User: The target is a tail terminator protein: MGDFWLPDAPGVLTGIRIVKEGQPGIRVSDEMPTNRPNRIIIISQVDGRRPNPVQSVHRLLVECWLSKALRSSINIEAWCGEVSSVLRNSAGSLFSGVFSYGWSNQQGPVDFPDPDVTDMDRWQFHGDLTLSTK
The starting design is a 75-residue minibinder: MDEEYLEKLYKALKGSLSPERRNHYFIDFLKYFLRLKRRGASPRSRRKFKRRVKRAAAYYRKRYGKKSDFFFYFD

Predicted structure:
């Protein structure tokens, strides 16, 4: 009943903030813009739970998008691994008043192109971001 | 629009996929299902895709046992 609505905002916003801090100058968003940039990280929440009153666990999908024109300049697999490390290194820090207990249970990264977006590569991974409740 | 893409993803999930690719097709299916709900899809559409999410999740748990990473708000 009431637990169906777990707003994406608290977990997704913190995930975006964590990744923006560790990936300066790279656009991080919860949706792909209509004017697609050449390089962007998209973060979505796909599952979650509250194992206890002080923690929430957010299953986040992280998509690393890179224009095919940039393949020779940027190794998308390596970049995706750097983004994953930013999330892992969040453990023990505050992000706008939200404490990160860490990033766990990761699957990927995997080369996962979107057949409808032929001018960009996409590598993605997903995992659990455990955050303090407010 | 999101319904059409969800249909494509579900069709792929019914096909032959490596375990790794099946995992990521399932996660994309969850992403678009939750977006469809957030954007106010009809109750009929939400029930249809919720049932498909549960079916795909049950298959995933069976294949990967108790190491499922999904907590499923949909319970």
């Amino acid at each position: 009943m009431g637990d169906f609505w777990l707003p994406d905002a608290p977990g997704v916003l913190t995930g975006i903030r964590i990744v923006k801090e560790g990936q300066p100058g790279i656009r991080v968003s919860d949706e792909m813009p209509t004017n697609r940039p050449n390089r962007i990280i998209i973060i979505s929440q796909v599952d979650g739970r509250r194992p206890n009153p002080v923690q929430s666990v957010h299953r986040l999908l992280v998509e690393c998008w890179l224009s095919k024109a940039l393949r020779s300049s940027i190794n998308i697999e390596a970049w995706c691994g750097e983004v994953s490390s930013v999330l892992r290194n969040s453990a023990g820090s505050l992000f706008s008043g939200v404490f990160s207990y860490g990033w766990s249970n990761q699957q990927g990264p995997v080369d996962f192109p979107d057949p409808d977006v032929t001018d960009m590569d996409r590598w993605q991974f997903h995992g659990d971001l455990t955050l303090s409740t407010k | 629009m999101d319904e059409e893409y969800l249909e494509k993803l579900y069709k792929a999930l019914k096909g032959s996929l490596s375990p790794e690719r099946r995992n990521h097709y399932f996660i994309d299916f969850l992403k678009y299902f939750l977006r469809l709900k957030r954007r106010g899809a009809s109750p009929r559409s939400r029930r249809k895709f919720k049932r498909r999410v549960k079916r795909a999740a049950a298959y995933y748990r069976k294949r990967y046992g108790k190491k499922s990473d999904f907590f499923f708000y949909f319970d």
How does it sit?

Expert: All structures and effects here come from comparing predictions, not from measurement. The binder's second helix lies across the target's strands, touching target V46, L61, Q124 and H126 and the loop residues V110 and F112. Its first helix reaches target D116, and its C-terminal tail runs alongside target D47.

User: Binder E20 rests on target V110, while Y73 touches target L6, D47 and G48. Any binding benefit from E20K/Y73N?

Expert: None, it's a predicted liability. No reliable pose emerges, so the charge reversal and the lost ring can't be judged separately.

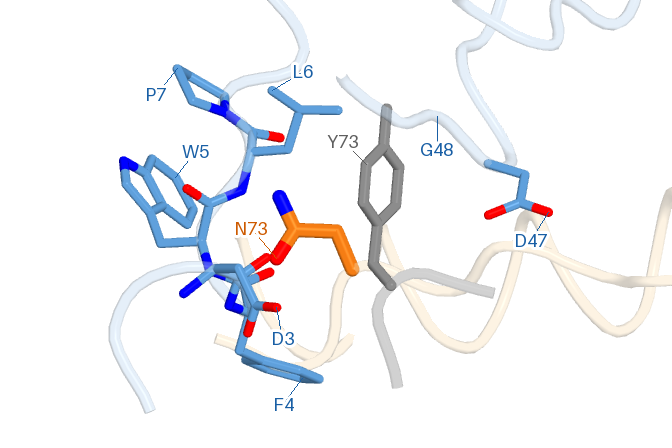
Y73N overlaid on the parent's pose near target L6, D47 and G48, with the old side chain gray, the new one orange and target residues blue. Each close-up shows one of several predicted models, with close polar atoms joined by dashes; the text counts only contacts that most of the models share.

User: D28 touches target F112, R122 and Q124, and F72's backbone bonds to target D47. Does D28G/F72I strengthen binding?

Expert: No, predicted binding gets much weaker, and the placement is uncertain. Glycine may loosen the helix as well as removing contacts.

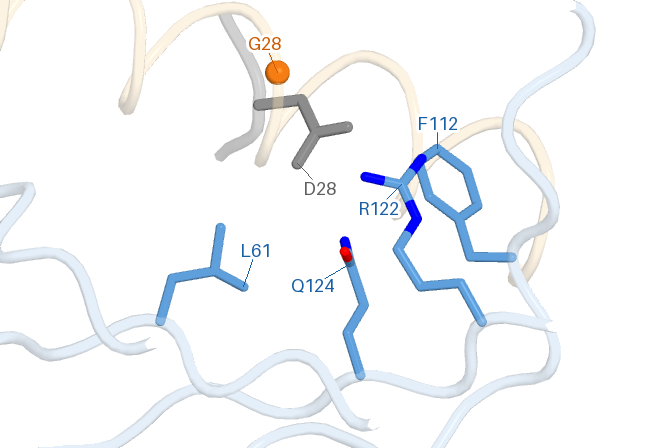
D28G overlaid on the parent's pose near target F112, R122 and Q124.

User: K8 pairs with target D116, R21 and Y25 lie against target F112, and L34 meets target V46. Briefly, how does K8M/R21N/Y25E/L34F change binding?

Expert: It sharply erodes predicted binding, leaving no dependable pose. Losing a salt bridge and cover for F112 could both matter.

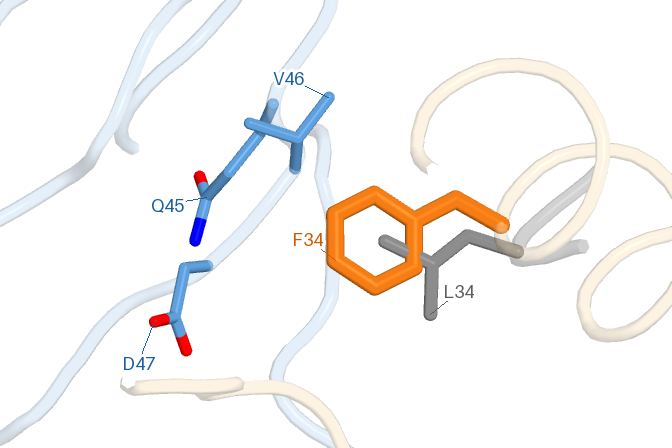
L34F overlaid on the parent's pose near target V46.

User: Y5 grazes target D114 and D116, and F70 grazes target D47 and R59. What does Y5L/F70H do?

Expert: It impairs modelled binding. The pose is uncertain, and such faint original contacts don't explain the loss.

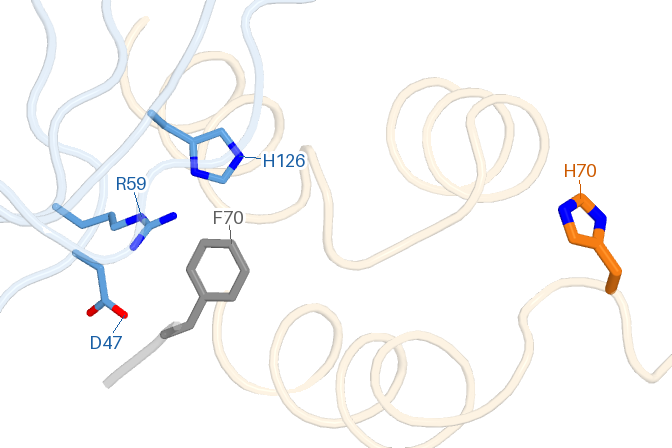
F70H overlaid on the parent's pose near target D47, R59 and H126.

User: In helix 2, I27 sits on target V46, L61 and H126, and D28 forms a salt bridge with target R122. Any benefit from I27V/D28N?

Expert: Yes, a large predicted benefit, and this variant becomes the parent. V27 keeps the same partners with less bulk. N28 gives up the salt bridge but still touches F112 and hydrogen-bonds to Q124. A neutral amide may suit a site near target E63 and D114, though either mutation could be responsible.

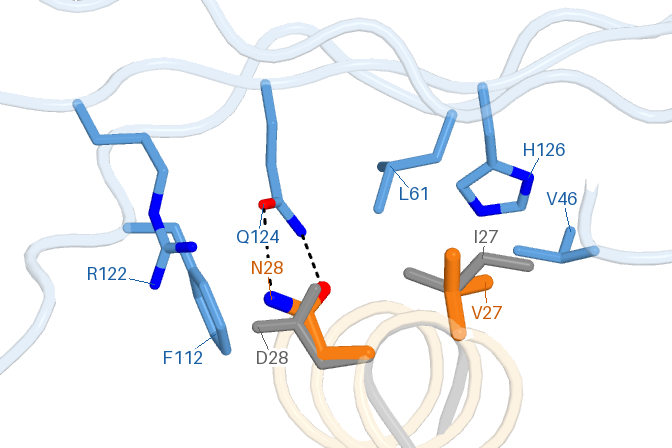
I27V and D28N among target V46, L61, F112, R122, Q124 and H126.

User: Besides those contacts at 27 and 28, the parent's D69 binds target R59 and Q107, and Y73 rests on target W5. Does V27I/N28E/D69F/Y73F strengthen binding?

Expert: No, predicted binding is far weaker, without a trustworthy pose. Restoring bulk at 27 and an acid at 28 may undo the gain, and phenylalanine can't replace D69's polar bonds.

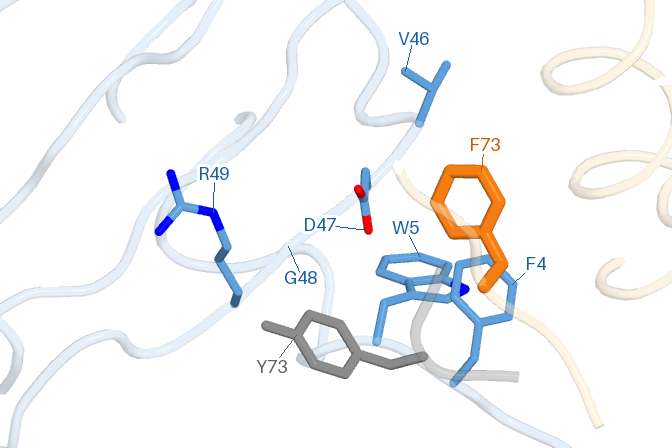
Y73F near target F4, W5 and D47.

User: N23 bonds to target H126, H24 bonds to target Q124 amid V110, F112 and F125, and R38 and R39 pair with target E31. How does N23Y/H24F/R38H/R39H change binding?

Expert: It erodes predicted binding. Y23 bonds to target R59 and F24 spreads over more surface, but H38 loses steady contact and H39 keeps only a hydrogen bond to E31. The two missing salt bridges may outweigh the added packing.

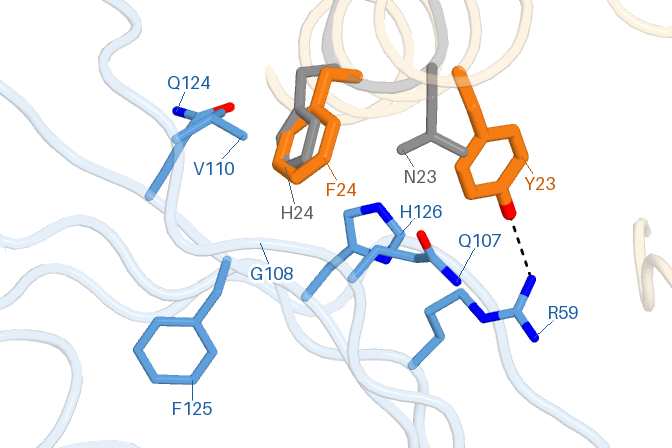
N23Y and H24F near target R59, Q107, V110 and H126.

User: H24 has that bond to target Q124, and F70 now leans on target H126. What does H24F/F70Y do?

Expert: It leaves predicted binding essentially unchanged, so the parent stays. F24 loses the hydrogen bond but adds packing on target Q107, G108 and H126, while Y70 lies against target R59. Gains and losses may cancel.

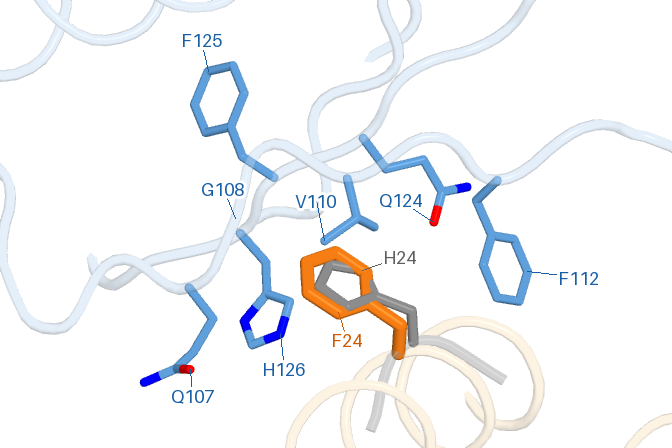
H24F among target Q107, G108, V110, F112, Q124 and H126.

User: With those same two residues, on target Q124 and H126, any benefit from H24Y/F70I?

Expert: None, it's a large predicted liability. Y24 bonds to the backbone of target G108 but leaves F112, Q124 and F125, and I70 only brushes R59. The hydroxyl may pull the ring out of place, though losing the aromatic at 70 could also hurt.

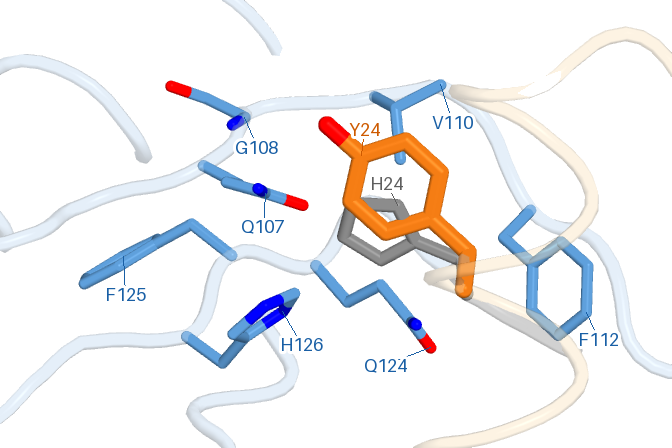
H24Y near target G108, V110, F112 and Q124.

User: R21 bonds to target D111's backbone and, like Y25, touches target F112. F74 lies on target F4, and D75 has no steady partner. Does R21M/Y25V/F74M/D75E strengthen binding?

Expert: No, modelled binding gets weaker. M21 and V25 still reach F112, but the backbone bond disappears, M74 leaves F4, and E75 merely skims the target's N-terminus. The lost bond and aromatic rings are plausible causes.

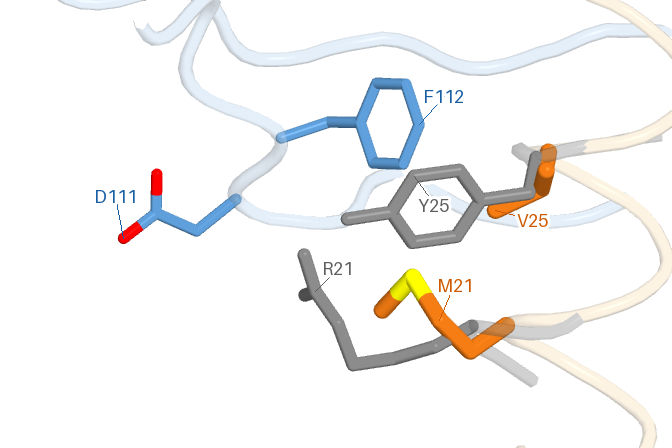
R21M and Y25V beside target D111 and F112.

User: K31 lies across target S44 and L61 and pairs with target E63, while F72 hardly touches target D47. How does K31R/F72L change binding?

Expert: It greatly erodes predicted binding. R31 keeps the salt bridge and bonds to S44, and L72 remains marginal, so the contacts don't explain the drop. Arginine's broader tip may fit poorly.

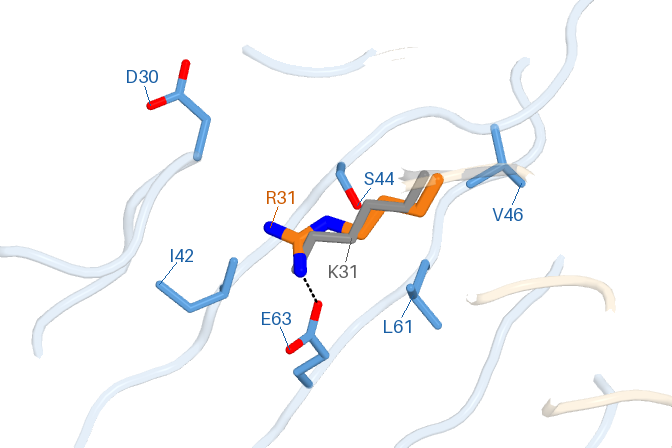
K31R near target S44, L61 and E63.

User: R39 pairs with target E31, and F74 rests on target F4. What does R39Y/F74L do?

Expert: It impairs predicted binding. Y39 hydrogen-bonds to E31, but both salt bridges there vanish, including binder R38's, and L74 has no steady contact. Charge pairing and ring packing may both be missed.

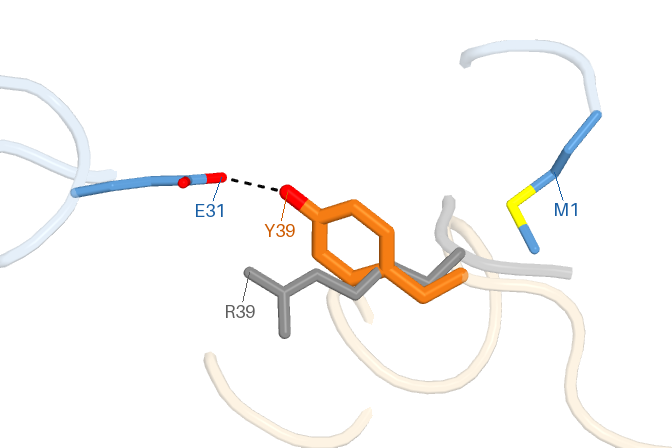
R39Y near target M1 and E31.

User: H24 bonds to target Q124, and K31 pairs with target E63. Any benefit from H24F/K31R?

Expert: None, it's a predicted liability. F24 packs broadly and R31 retains E63, but binder K8 and N23 lose their bonds to target D116 and H126. Since H24F/F70Y is neutral and both K31R variants fall behind, arginine is the likelier cause.

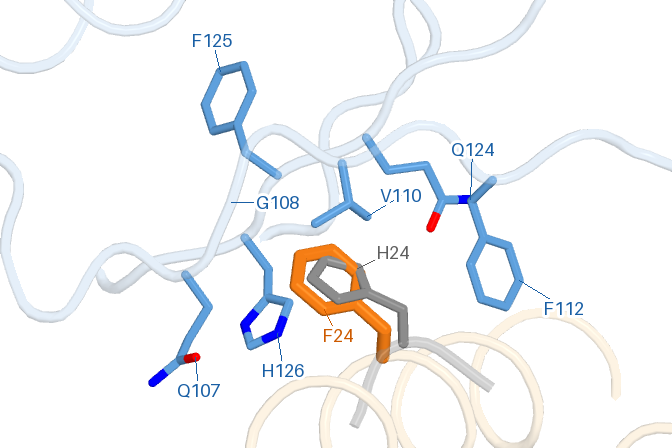
H24F near target V110, F112, Q124 and H126.

User: E20 rests on target V110, F70 on target H126, and R35 and K37 graze target E31 and D3, respectively. Does E20A/R35K/K37Q/F70L strengthen binding?

Expert: No, predicted binding gets much weaker. A20, K35 and Q37 make little or no contact, L70 moves to target R59, and binder R38 loses its salt bridge. Several small losses may add up.

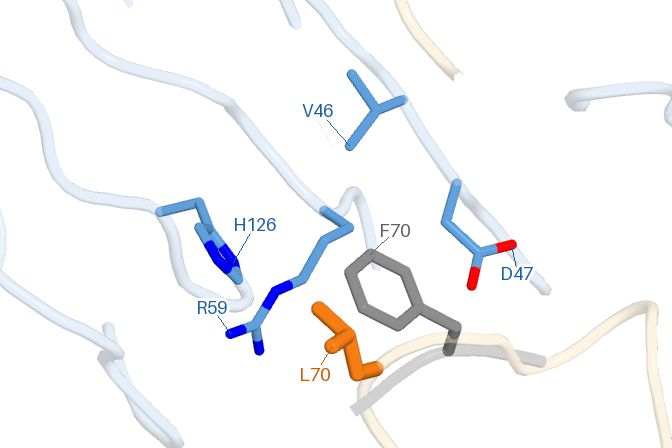
F70L near target R59 and H126.

User: In helix 1, Y5 touches target D114 and K8 pairs with target D116. H24 bonds to target Q124, and Y73 rests on target W5. How does Y5R/K8R/H24F/Y73A change binding?

Expert: It boosts predicted binding, making this the new parent. R5 forms salt bridges with D114 and D116, R8 keeps D116, F24 packs broadly and A73 still touches W5. Binder Y32 also gains a bond to target R122. Better charge matching with the acidic loop is a plausible reason, but no mutation is isolated.

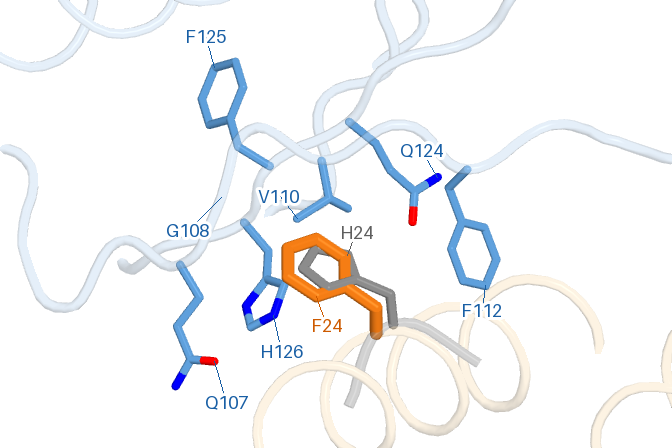
H24F against target Q107, G108, V110, F112, Q124, F125 and H126.

User: R8 pairs with target D116, V27 sits on target V46, L61 and H126, N28 bonds to target Q124, and A73 touches target W5. What does R8K/V27I/N28E/A73Y do?

Expert: It impairs predicted binding and shifts the pose. K8 and I27 keep their partners, and Y73 meets target F4. E28 pairs with target R122 but loses Q124 and sits close to target E63 and D114, where repulsion may outweigh the salt bridge.

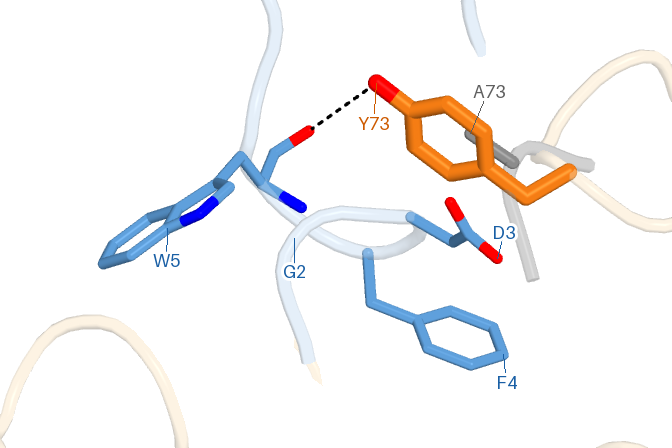
A73Y near target D3, F4 and W5.

User: Y25 lies against target F112, and A73 against target W5. Any benefit from Y25F/A73I?

Expert: None, it's a large predicted liability. With no reliable pose, it is unclear whether the missing hydroxyl or the branched side chain in the tail is responsible.

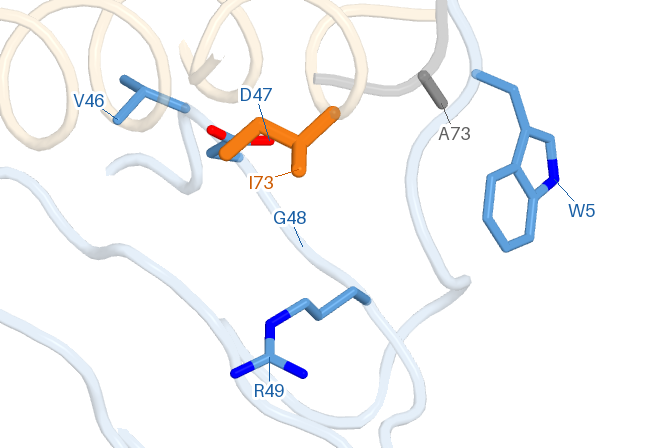
A73I overlaid on the parent's pose near target W5 and D47.

User: Which design is best overall, and what does this target want?

Expert: The best carries Y5R/K8R/H24F/I27V/D28N/Y73A, with a confidently modelled interface and far better predicted binding than the start: MDEERLERLYKALKGSLSPERRNFYFVNFLKYFLRLKRRGASPRSRRKFKRRVKRAAAYYRKRYGKKSDFFFAFD

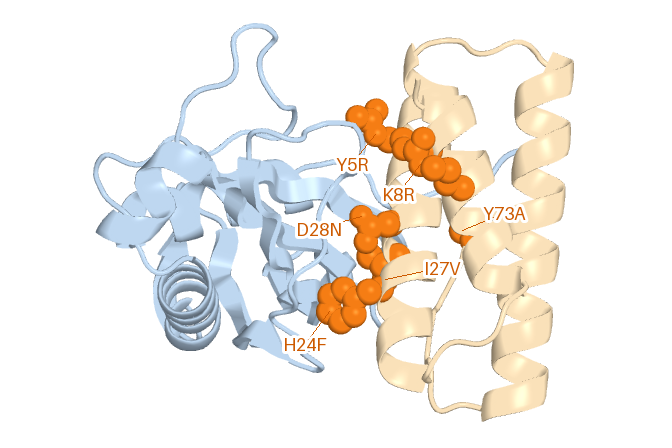
The whole final complex, with the target pale blue, the binder pale orange and side chains that differ from the start as orange spheres.

The predictions favor a nonpolar core on helix 2, with V27, L30 and L34 around target V46 and with R21, F24 and Y25 covering target F112. Histidine also serves at 24. They favor neutral asparagine at 28, bonding to target Q124, and lysine at 31, pairing with target E63.

At the edges they favor positive charge: arginines at 5 and 8 for target D114 and D116, and at 38 and 39 for target E31. In the tail, they favor aromatics at 70 and 74, near target R59 and F4, and accept alanine at 73.

They disfavor variants with an acid or glycine at 28, arginine at 31, tyrosine at 24, nonaromatic residues at 70 or 74, or no salt bridges to target E31. Because every variant combines mutations, each preference remains an inference.